# Substitutions in an antibody Fv against a bacterial monooxygenase

An arginine projects from a helix of the antibiotic biosynthesis monooxygenase of a Crocinitomicaceae bacterium, and both chains of the starting antibody Fv, VH and VL, reach it.

Target sequence: MSLTRIVKLSISSSEHLSFEQFFGENRKVILSFEGCKHVELLKSSGDVYFTYSIWDNETSLNAYRNSTPFERIWSKTKTFFSGKPEAWSLDKINYE

Starting design: VH: QVQLVQSGAEVKKPGSSVKVSCKASGGFNDKSVLSWVRQAPGQGLEWMGGINLYWGSANYAQKFQGRVTITADESSAYMELSSLRSEDTAVYYCATIAYDSDGYYRFYWGQGTLVTVSS VL: DIQMTQSPSTLSASVGDRVTITCRASQNVQDDLAWYQQKPGKAPNLLIYKASTLKTGVPSRFSGSGSGTEFTLTISSLQPDDLATYYCQQYYYGLTFGQGTKVEVK

Here is the predicted structure of the unmutated complex.
């Protein structure tokens, strides 16, 4: 029904606060795309973060990924990295 | 500097397909969105669709959904338009708009490819 | 698809006139808006991007303004070299264009 997008980011330890502020400034832009239902940032006790978002379908996610706001956000986000990012598009397995 | 070079002009019959290529002169550095735009003689500019070169995902304008397929590899992008009609006669452009970390936009356009559809 | 509505479709003006072209987006595109100039038989040339930033080498008589859904291209004093068709183009999502404004000599 919906698509879950998870992105794993390794963020340089000196950049944690700057990255968190940057994400906070831009999360509403991501959420404004038609078919985006949820956007949040999860932090581990170390340098790893996950972005977690929920989309109506792959087409909705691709509208965002093919947008100029995505290019701006991603271009800046890459400057914070301490490691290679990973991403997954997931189907939720429902247990009633 | 990225330079986009497109394949040569084509003459096609109605009902057939055409595939136009677009090559980046240093490959697709910092992988971004590459779009296809056309202009029929005496008409305006019309976006057909684009592909995210980093993720490989494509999206299409509603008008062309079902007739156009956009693909890419490391250095080239391709647009295939099927079920050609005479009104598909146009110059086809590839274009990319890249935003660098210094806040500058870089606009790149291919030279255009004339596709003529004649009965 | 984001629709771009451009007005007027044709504009007659004299050399030295102030020319104003407007462009409306069907949804908020922030300032991801470009203006192009196209002469017959040539590819479009970028004039302005980010709604108001002049591309290097473009004469200062060209200016752009607006954000969100309403945008304006202004030529402060029309020159003979400015007789062309002008297009607005959003690049927020996709690359959709206005239908064009042909600027002619009165």
């Amino acid at each position: 029904m919906s698509l879950t997008r998870i992105v794993k980011l390794s963020i340089s330890s000196s950049e944690h606060l700057s990255f968190e502020q940057f994400f906070g400034e831009n999360r509403k832009v991501i959420l404004s795309f038609e078919g985006c239902k949820h956007v949040e940032l999860l932090k581990s006790s170390g340098d790893v973060y996950f972005t977690y978002s929920i989309w109506d379908n792959e087409t909705s996610l691709n509208a965002y990924r093919n947008s100029t706001p995505f290019e701006r956000i991603w271009s800046k986000t890459k400057t914070f990295f301490s490691g290679k990012p990973e991403a997954w598009s997931l189907d939720k397995i429902n247990y009633e | 500097q990225v330079q986009l070079v497109q394949s040569g002009a084509e003459v096609k019959k109605p009902g057939s397909s055409v595939k136009v290529s677009c090559k980046a002169s240093g490959g697709f550095n910092d992988k971004s969105v590459l779009s296809w735009v056309r202009q029929a003689p005496g008409q305006g500019l019309e976006w057909m669709g684009g592909i995210n070169l980093y993720w490989g995902s494509a999206n299409y304008a509603q008008k062309f959904q079902g007739r156009v397929t956009i693909t890419a590899d490391e250095s080239s992008a391709y647009m295939e338009l099927s079920s050609l009609r005479s009104e598909d006669t146009a110059v086809y452009y590839c274009a990319t708009i890249a935003y660098d970390s210094d806040g500058y936009y870089r606009f790149y356009w291919g030279q255009g490819t004339l596709v003529t559809v004649s009965s | 698809d984001i629709q771009m509505t451009q007005s007027p479709s044709t504009l007659s003006a004299s050399v030295g006139d102030r020319v104003t072209i407007t462009c409306r987006a069907s949804q908020n595109v922030q300032d991801d808006l470009a203006w192009y100039q196209q002469k017959p038989g040539k590819a479009p040339n970028l004039l302005i991007y980010k709604a108001s930033t002049l591309k290097t080498g473009v004469p200062s008589r060209f200016s752009g303004s607006g954000s969100g859904t309403e945008f304006t291209l202004t030529i402060s004093s029309l020159q003979p070299d400015d007789l062309a068709t002008y297009y607005c183009q959003q690049y927020y999502y996709g690359l959709t264009f206005g239908q064009g404004t042909k600027v002619e000599v009165k």

That arginine is target R72. Numbering runs sequentially along each chain, not by an antibody scheme. All structures and binding effects here are computed, not measured.

## Candidate 1: VH A98V, VH Y104D, VL Q30E

VH A98 grazes target E71, VH Y104 has no stable contact, and VL Q30 hydrogen-bonds to target R72. In the predictions, these substitutions appear neutral, so the starting design stays. VL E30 forms a salt bridge with R72, to no evident net benefit, and the other two add no contacts.

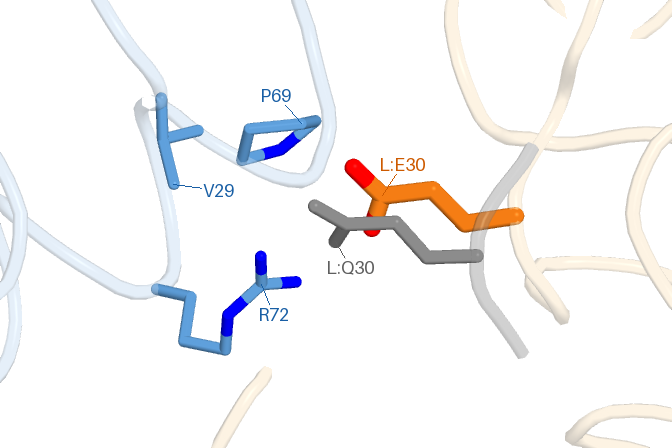
VL Q30E, old side chain gray and new orange, with target V29, P69 and R72 in blue. Throughout, dashed lines are the polar contacts of just the one model drawn; the text goes by what most predictions agree on, which may be fewer bonds.

## Candidate 2: VH K31N, S57A, D100H

VH S57 rests against target N62, while VH K31 and D100 make no lasting contact. This candidate is predicted to be a better binder than the start, and it is carried forward. VH N31 hydrogen-bonds to target S75 and K78, while VH A57 meets target R65 and bonds through its backbone to N66. Removing a positive charge near K78 may help, though no substitution is tested alone.

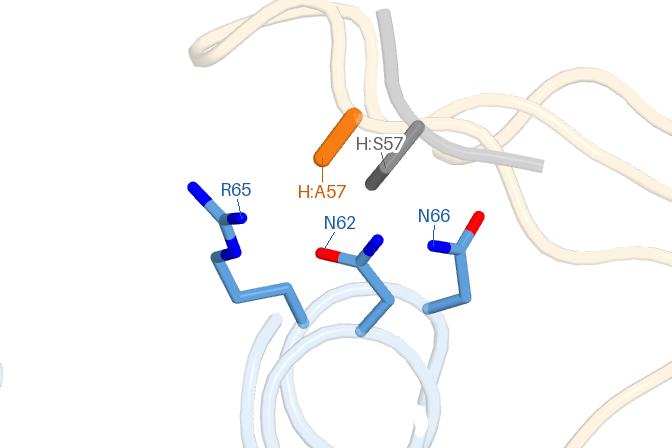
VH S57A with target N62, R65 and N66.

## Candidate 3: VH Y54I, A58T

VH Y54 lies against target W74, K78 and P85, and the VH A58 backbone bonds to target N62. What this pair produces is weaker predicted binding, so it is dropped. VH T58 keeps the bond. VH I54 touches target F70 and W74 but gives up K78 and P85, perhaps a poor exchange in this setting.

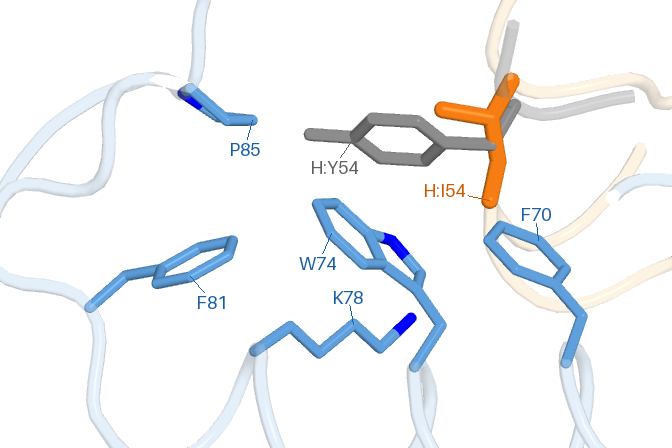
VH Y54I with target F70, W74, K78 and P85.

## Candidate 4: VH V33L, Y105E

VH V33 touches target N66, and VH Y105 touches target T68. With both replaced, binding is expected to increase greatly, making this the best design so far. VH L33 spans target N66, S67 and E71, VH E105 forms a salt bridge with target R72, and VH N31 and N52 gain hydrogen bonds to E71. Fuller packing and charge pairing may both contribute.

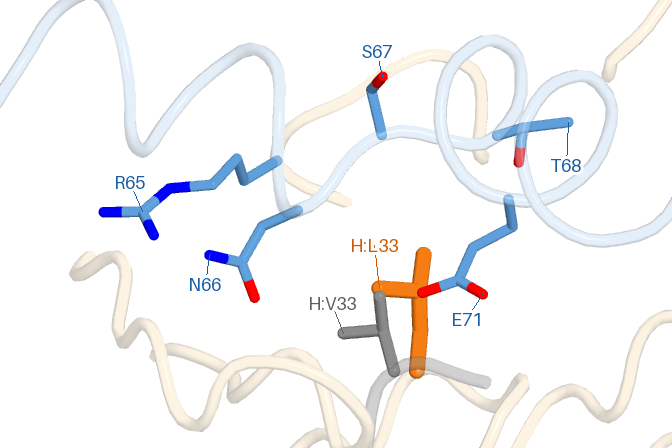
VH V33L with target N66, S67 and E71.

## Candidate 5: VH N31S, G56K, Y99F

VH N31 hydrogen-bonds to target E71 and K78, VH Y99 bonds to target T68, and VH G56 has no stable contact. Given these substitutions, the binder is expected to bind about the same, and they are not kept. VH S31 retains the K78 bond, while VH F99 loses its hydrogen bond but still packs. A new bond from the VH S32 backbone to E71 may offset the losses.

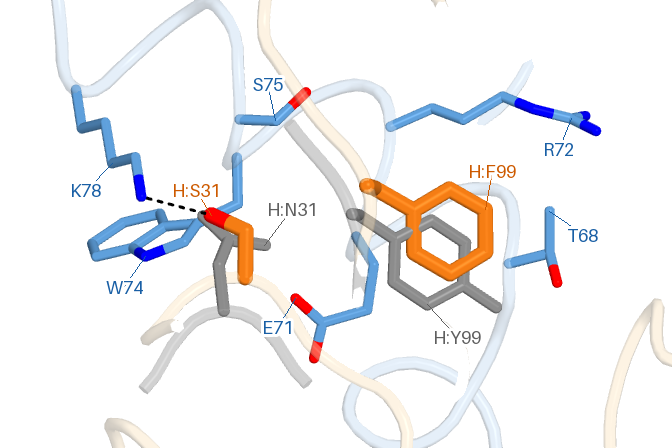
VH N31S and Y99F with target T68, E71, R72, S75 and K78.

## Candidate 6: VH Y54Q, VL K55E, VL L95P

VH Y54 still lies against target W74, K78 and P85. VL L95 brushes target N66, and VL K55 has no lasting contact. Per the model, this set probably enhances recognition, and it is adopted. VH Q54 only skims W74 and K78, and neither new VL residue holds a contact, so the contacts do not explain the gain.

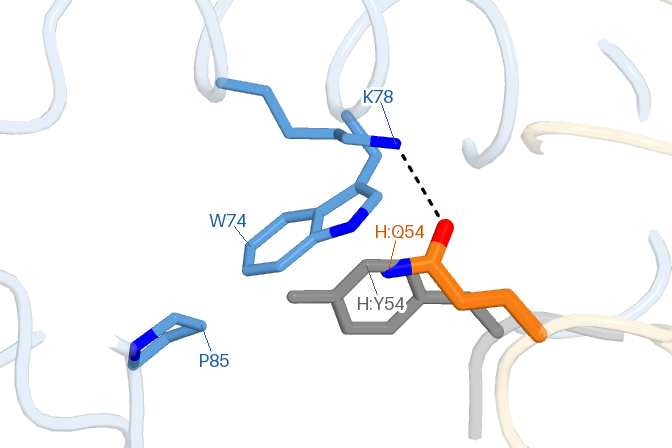
VH Y54Q with target W74, K78 and P85.

## Candidate 7: VH Q54I, G56R, A58T

VH Q54 skims target W74 and K78, VH A58 skims target N62 and N66, and VH G56 has no stable partner. In the computation, the trio appears to boost binding and is carried forward. VH I54 settles against target F70 and W74, and VH W55 gains target P85, while VH R56 and T58 add no contacts. Hydrophobic packing may help, but I54 and T58 also appeared in the weaker candidate 3, so their value seems to depend on the surrounding sequence and what they replace.

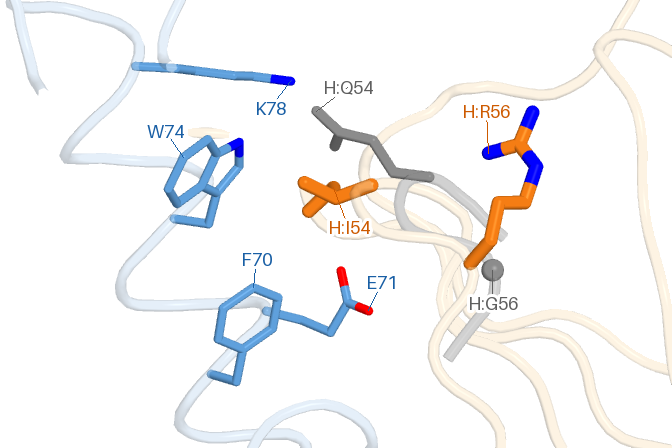
VH Q54I and G56R with target F70, E71, W74 and K78.

## Candidate 8: VH N52S, Y99H

VH N52 hydrogen-bonds to target R65 and N66. VH Y99 bonds to target T68 and lies across T68, E71 and R72. The result is predicted to be a poorer binder than the best design so far and is set aside. VH S52 keeps both bonds, but VH H99 loses the T68 bond and the R72 contact. VH N31 also loses bonds, suggesting a looser hold on the helix.

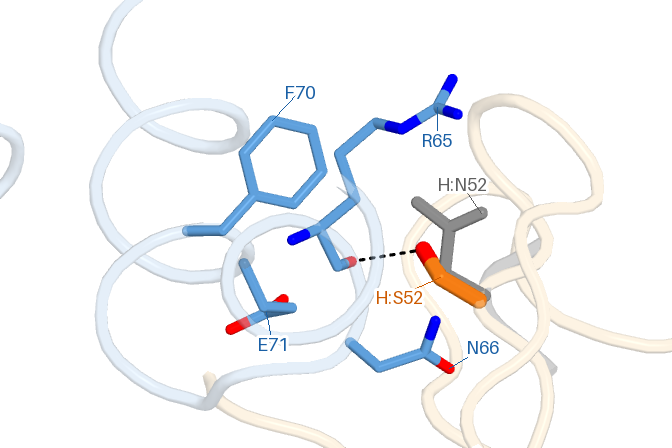
VH N52S with target R65, N66, F70 and E71.

## Candidate 9: VH N31K, VL K50H, VL G94Q

VH N31 hydrogen-bonds to target E71, S75 and K78. VL K50 sits against the like-charged target R72, and VL G94 grazes target N66. These substitutions produce much weaker predicted binding and are discarded. VH K31 and VL Q94 hold no contact, and VL H50 only brushes R72. Losing the N31 network, along with VH I54's packing, plausibly outweighs any relief of repulsion.

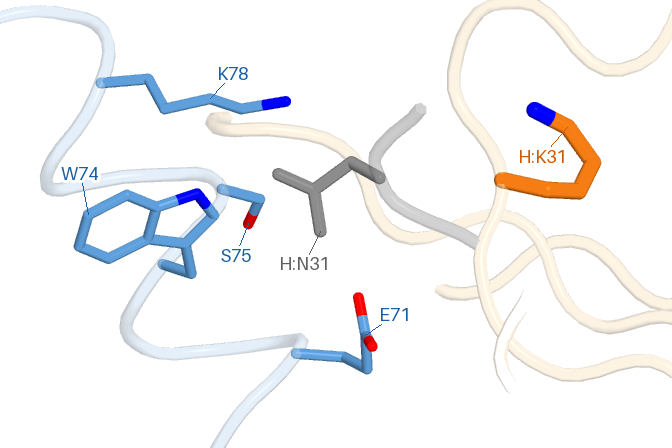
VH N31K with target E71, W74, S75 and K78.

## Candidate 10: VH L53I, I54F, Y99F

VH L53 has no stable contact, VH I54 packs against target F70 and W74, and VH Y99 bonds to target T68. For this variant, binding is expected to fall sharply, and the best design so far stands. VH F54 only grazes W74, and VH W55 loses target P85 and E86. Since Y99F also appeared in the neutral candidate 5, a poorly fitting ring at VH 54 is a reasonable but unproven suspect.

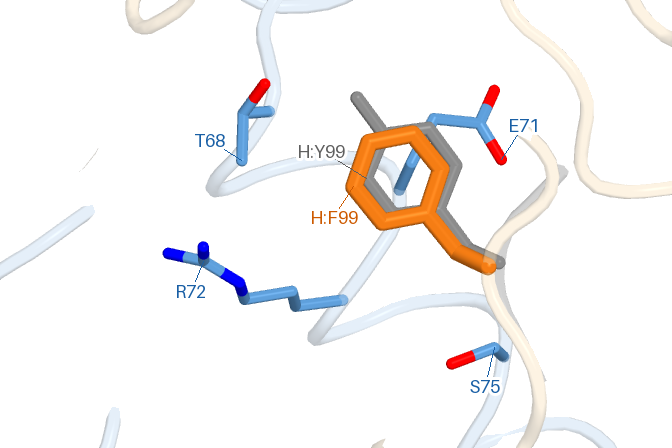
VH Y99F with target T68, E71, R72 and S75.

## Candidate 11: VH W55F, A57P, Y99N

VH W55 covers target F70, W74, P85, E86 and A87. VH A57 meets target R65 and N66, and VH Y99 spans target T68, E71 and R72. With these substitutions the binder is predicted to bind worse, so they are dropped. VH P57 adds target N62, but VH F55 keeps only F70 and W74, and VH N99 scarcely reaches E71. The smaller side chains probably bury less surface.

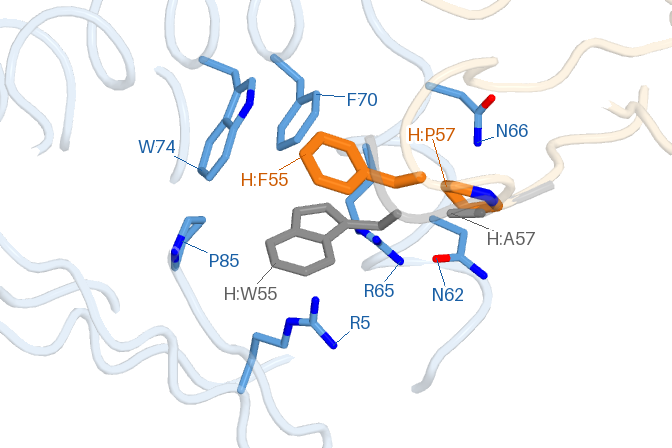
VH W55F and A57P with target N62, R65, N66, F70, W74 and P85.

## Candidate 12: VH S32N, VL D32P, VL Y92K

The VH S32 backbone bonds to target E71, VL D32 pairs with target R72, and VL Y92 rests on target F33 and P69. Per the model, this combination probably impairs recognition, and it is not kept. VH N32 bonds to E71, but VL K92 loses F33, and VL P32 cannot form the salt bridge. VL D31 takes over that pairing, which may be too little compensation.

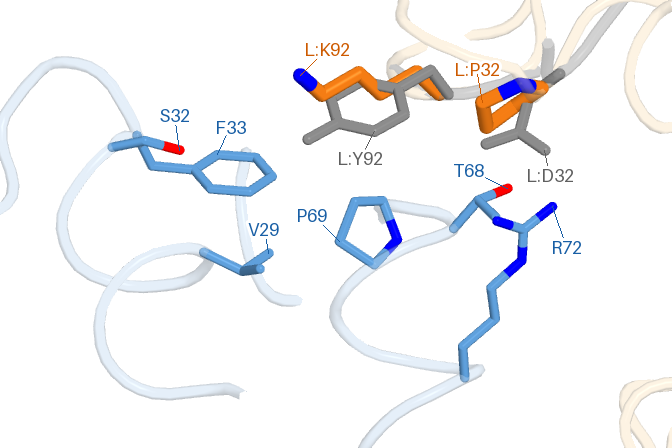
VL Y92K and D32P with target F33, T68, P69 and R72.

## Candidate 13: VH S32D, E105D

VH S32 makes its backbone bond to target E71, and VH E105 pairs with target R72. In the predictions, the two aspartates appear to compromise binding severely, and neither is retained. VH D105 preserves the salt bridge, but VH D32 has no stable contact, and VH N31 loses bonds to target E71, S75 and K78. A negative charge near E71 may unsettle that loop.

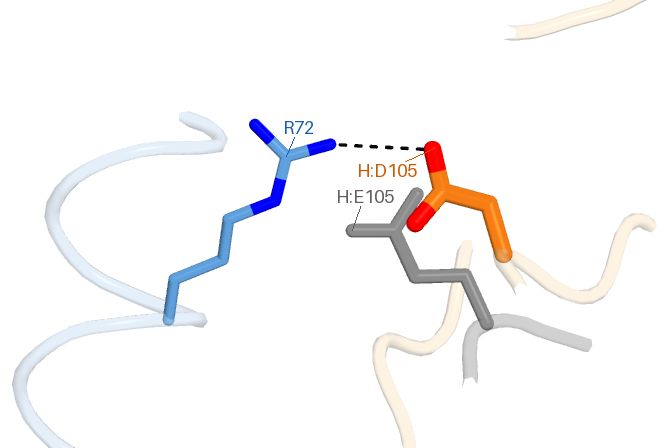
VH E105D with target R72.

## Candidate 14: VH L33A, VL Y91L

VH L33 packs against target N66 and E71, and the VL Y91 backbone bonds to target T68. This is expected to be a far poorer binder than the best design so far, and it is discarded. The variant cannot be placed reliably on the target, so its contacts are unknown. Loss of supporting bulk is one possible cause.

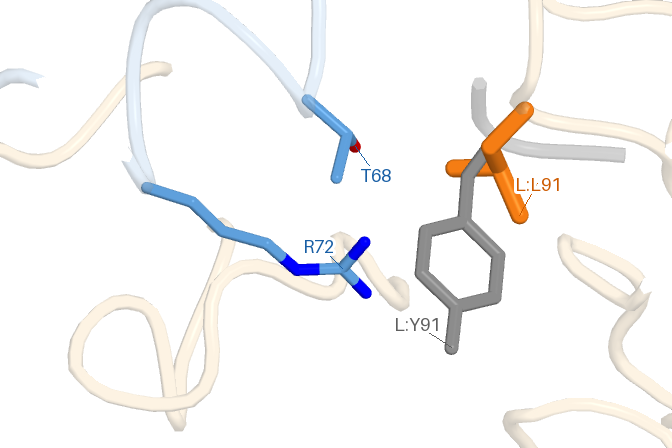
VL Y91L, overlaid on the earlier design's pose, with target T68 and R72.

## Candidate 15: VH F28N, VH Y99F, VL D32F

VH F28 has no lasting target contact, VH Y99 bonds to target T68, and VL D32 pairs with target R72. What these substitutions produce is much weaker modelled binding, so they are dropped. VH F99 keeps its packing without the bond. VL F32 touches target T68, P69 and R72 but offers no charge, and VH D30 loses its salt bridge to target K78. The lost charge pairs may explain much of the decline.

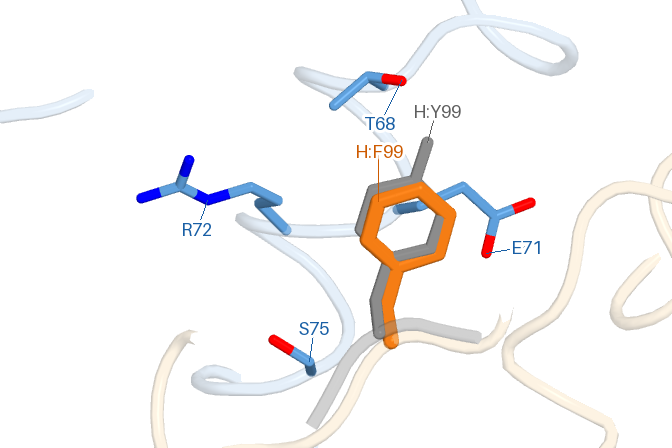
VH Y99F with target T68, E71, R72 and S75.

## The resulting design

Candidate 7 is the best overall, with a confidently modelled interface and far better predicted binding than the start. It carries VH K31N, V33L, Y54I, G56R, S57A, A58T, D100H and Y105E, plus VL K55E and L95P.

Final design: VH: QVQLVQSGAEVKKPGSSVKVSCKASGGFNDNSLLSWVRQAPGQGLEWMGGINLIWRATNYAQKFQGRVTITADESSAYMELSSLRSEDTAVYYCATIAYHSDGYERFYWGQGTLVTVSS VL: DIQMTQSPSTLSASVGDRVTITCRASQNVQDDLAWYQQKPGKAPNLLIYKASTLETGVPSRFSGSGSGTEFTLTISSLQPDDLATYYCQQYYYGPTFGQGTKVEVK

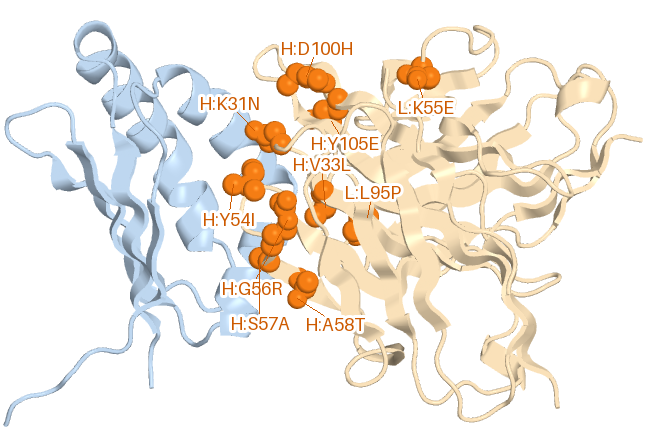
The whole final complex, target pale blue and binder pale orange, with side chains that differ from the start as orange spheres.

## What this target wants

Because substitutions came in groups, preferences at single positions are inferences. The predictions favor acidic side chains at VH 105 and VL 32 around target R72, a small neutral hydrogen-bonding residue at VH 31 near target E71, S75 and K78, and leucine at VH 33 against target N66 and E71.

They also favor tryptophan at VH 55, spanning target F70, W74 and P85 to A87, with isoleucine beside it at VH 54 in the final setting. Tyrosines at VH 99, VL 91 and VL 92 surround target T68, although phenylalanine at VH 99 is tolerated in one combination.

The predictions disfavor combinations that put lysine at VH 31, aspartate at VH 32 or phenylalanine at VH 54, remove the charge at VL 32, or markedly shrink the side chains at VH 33, 55 or 99.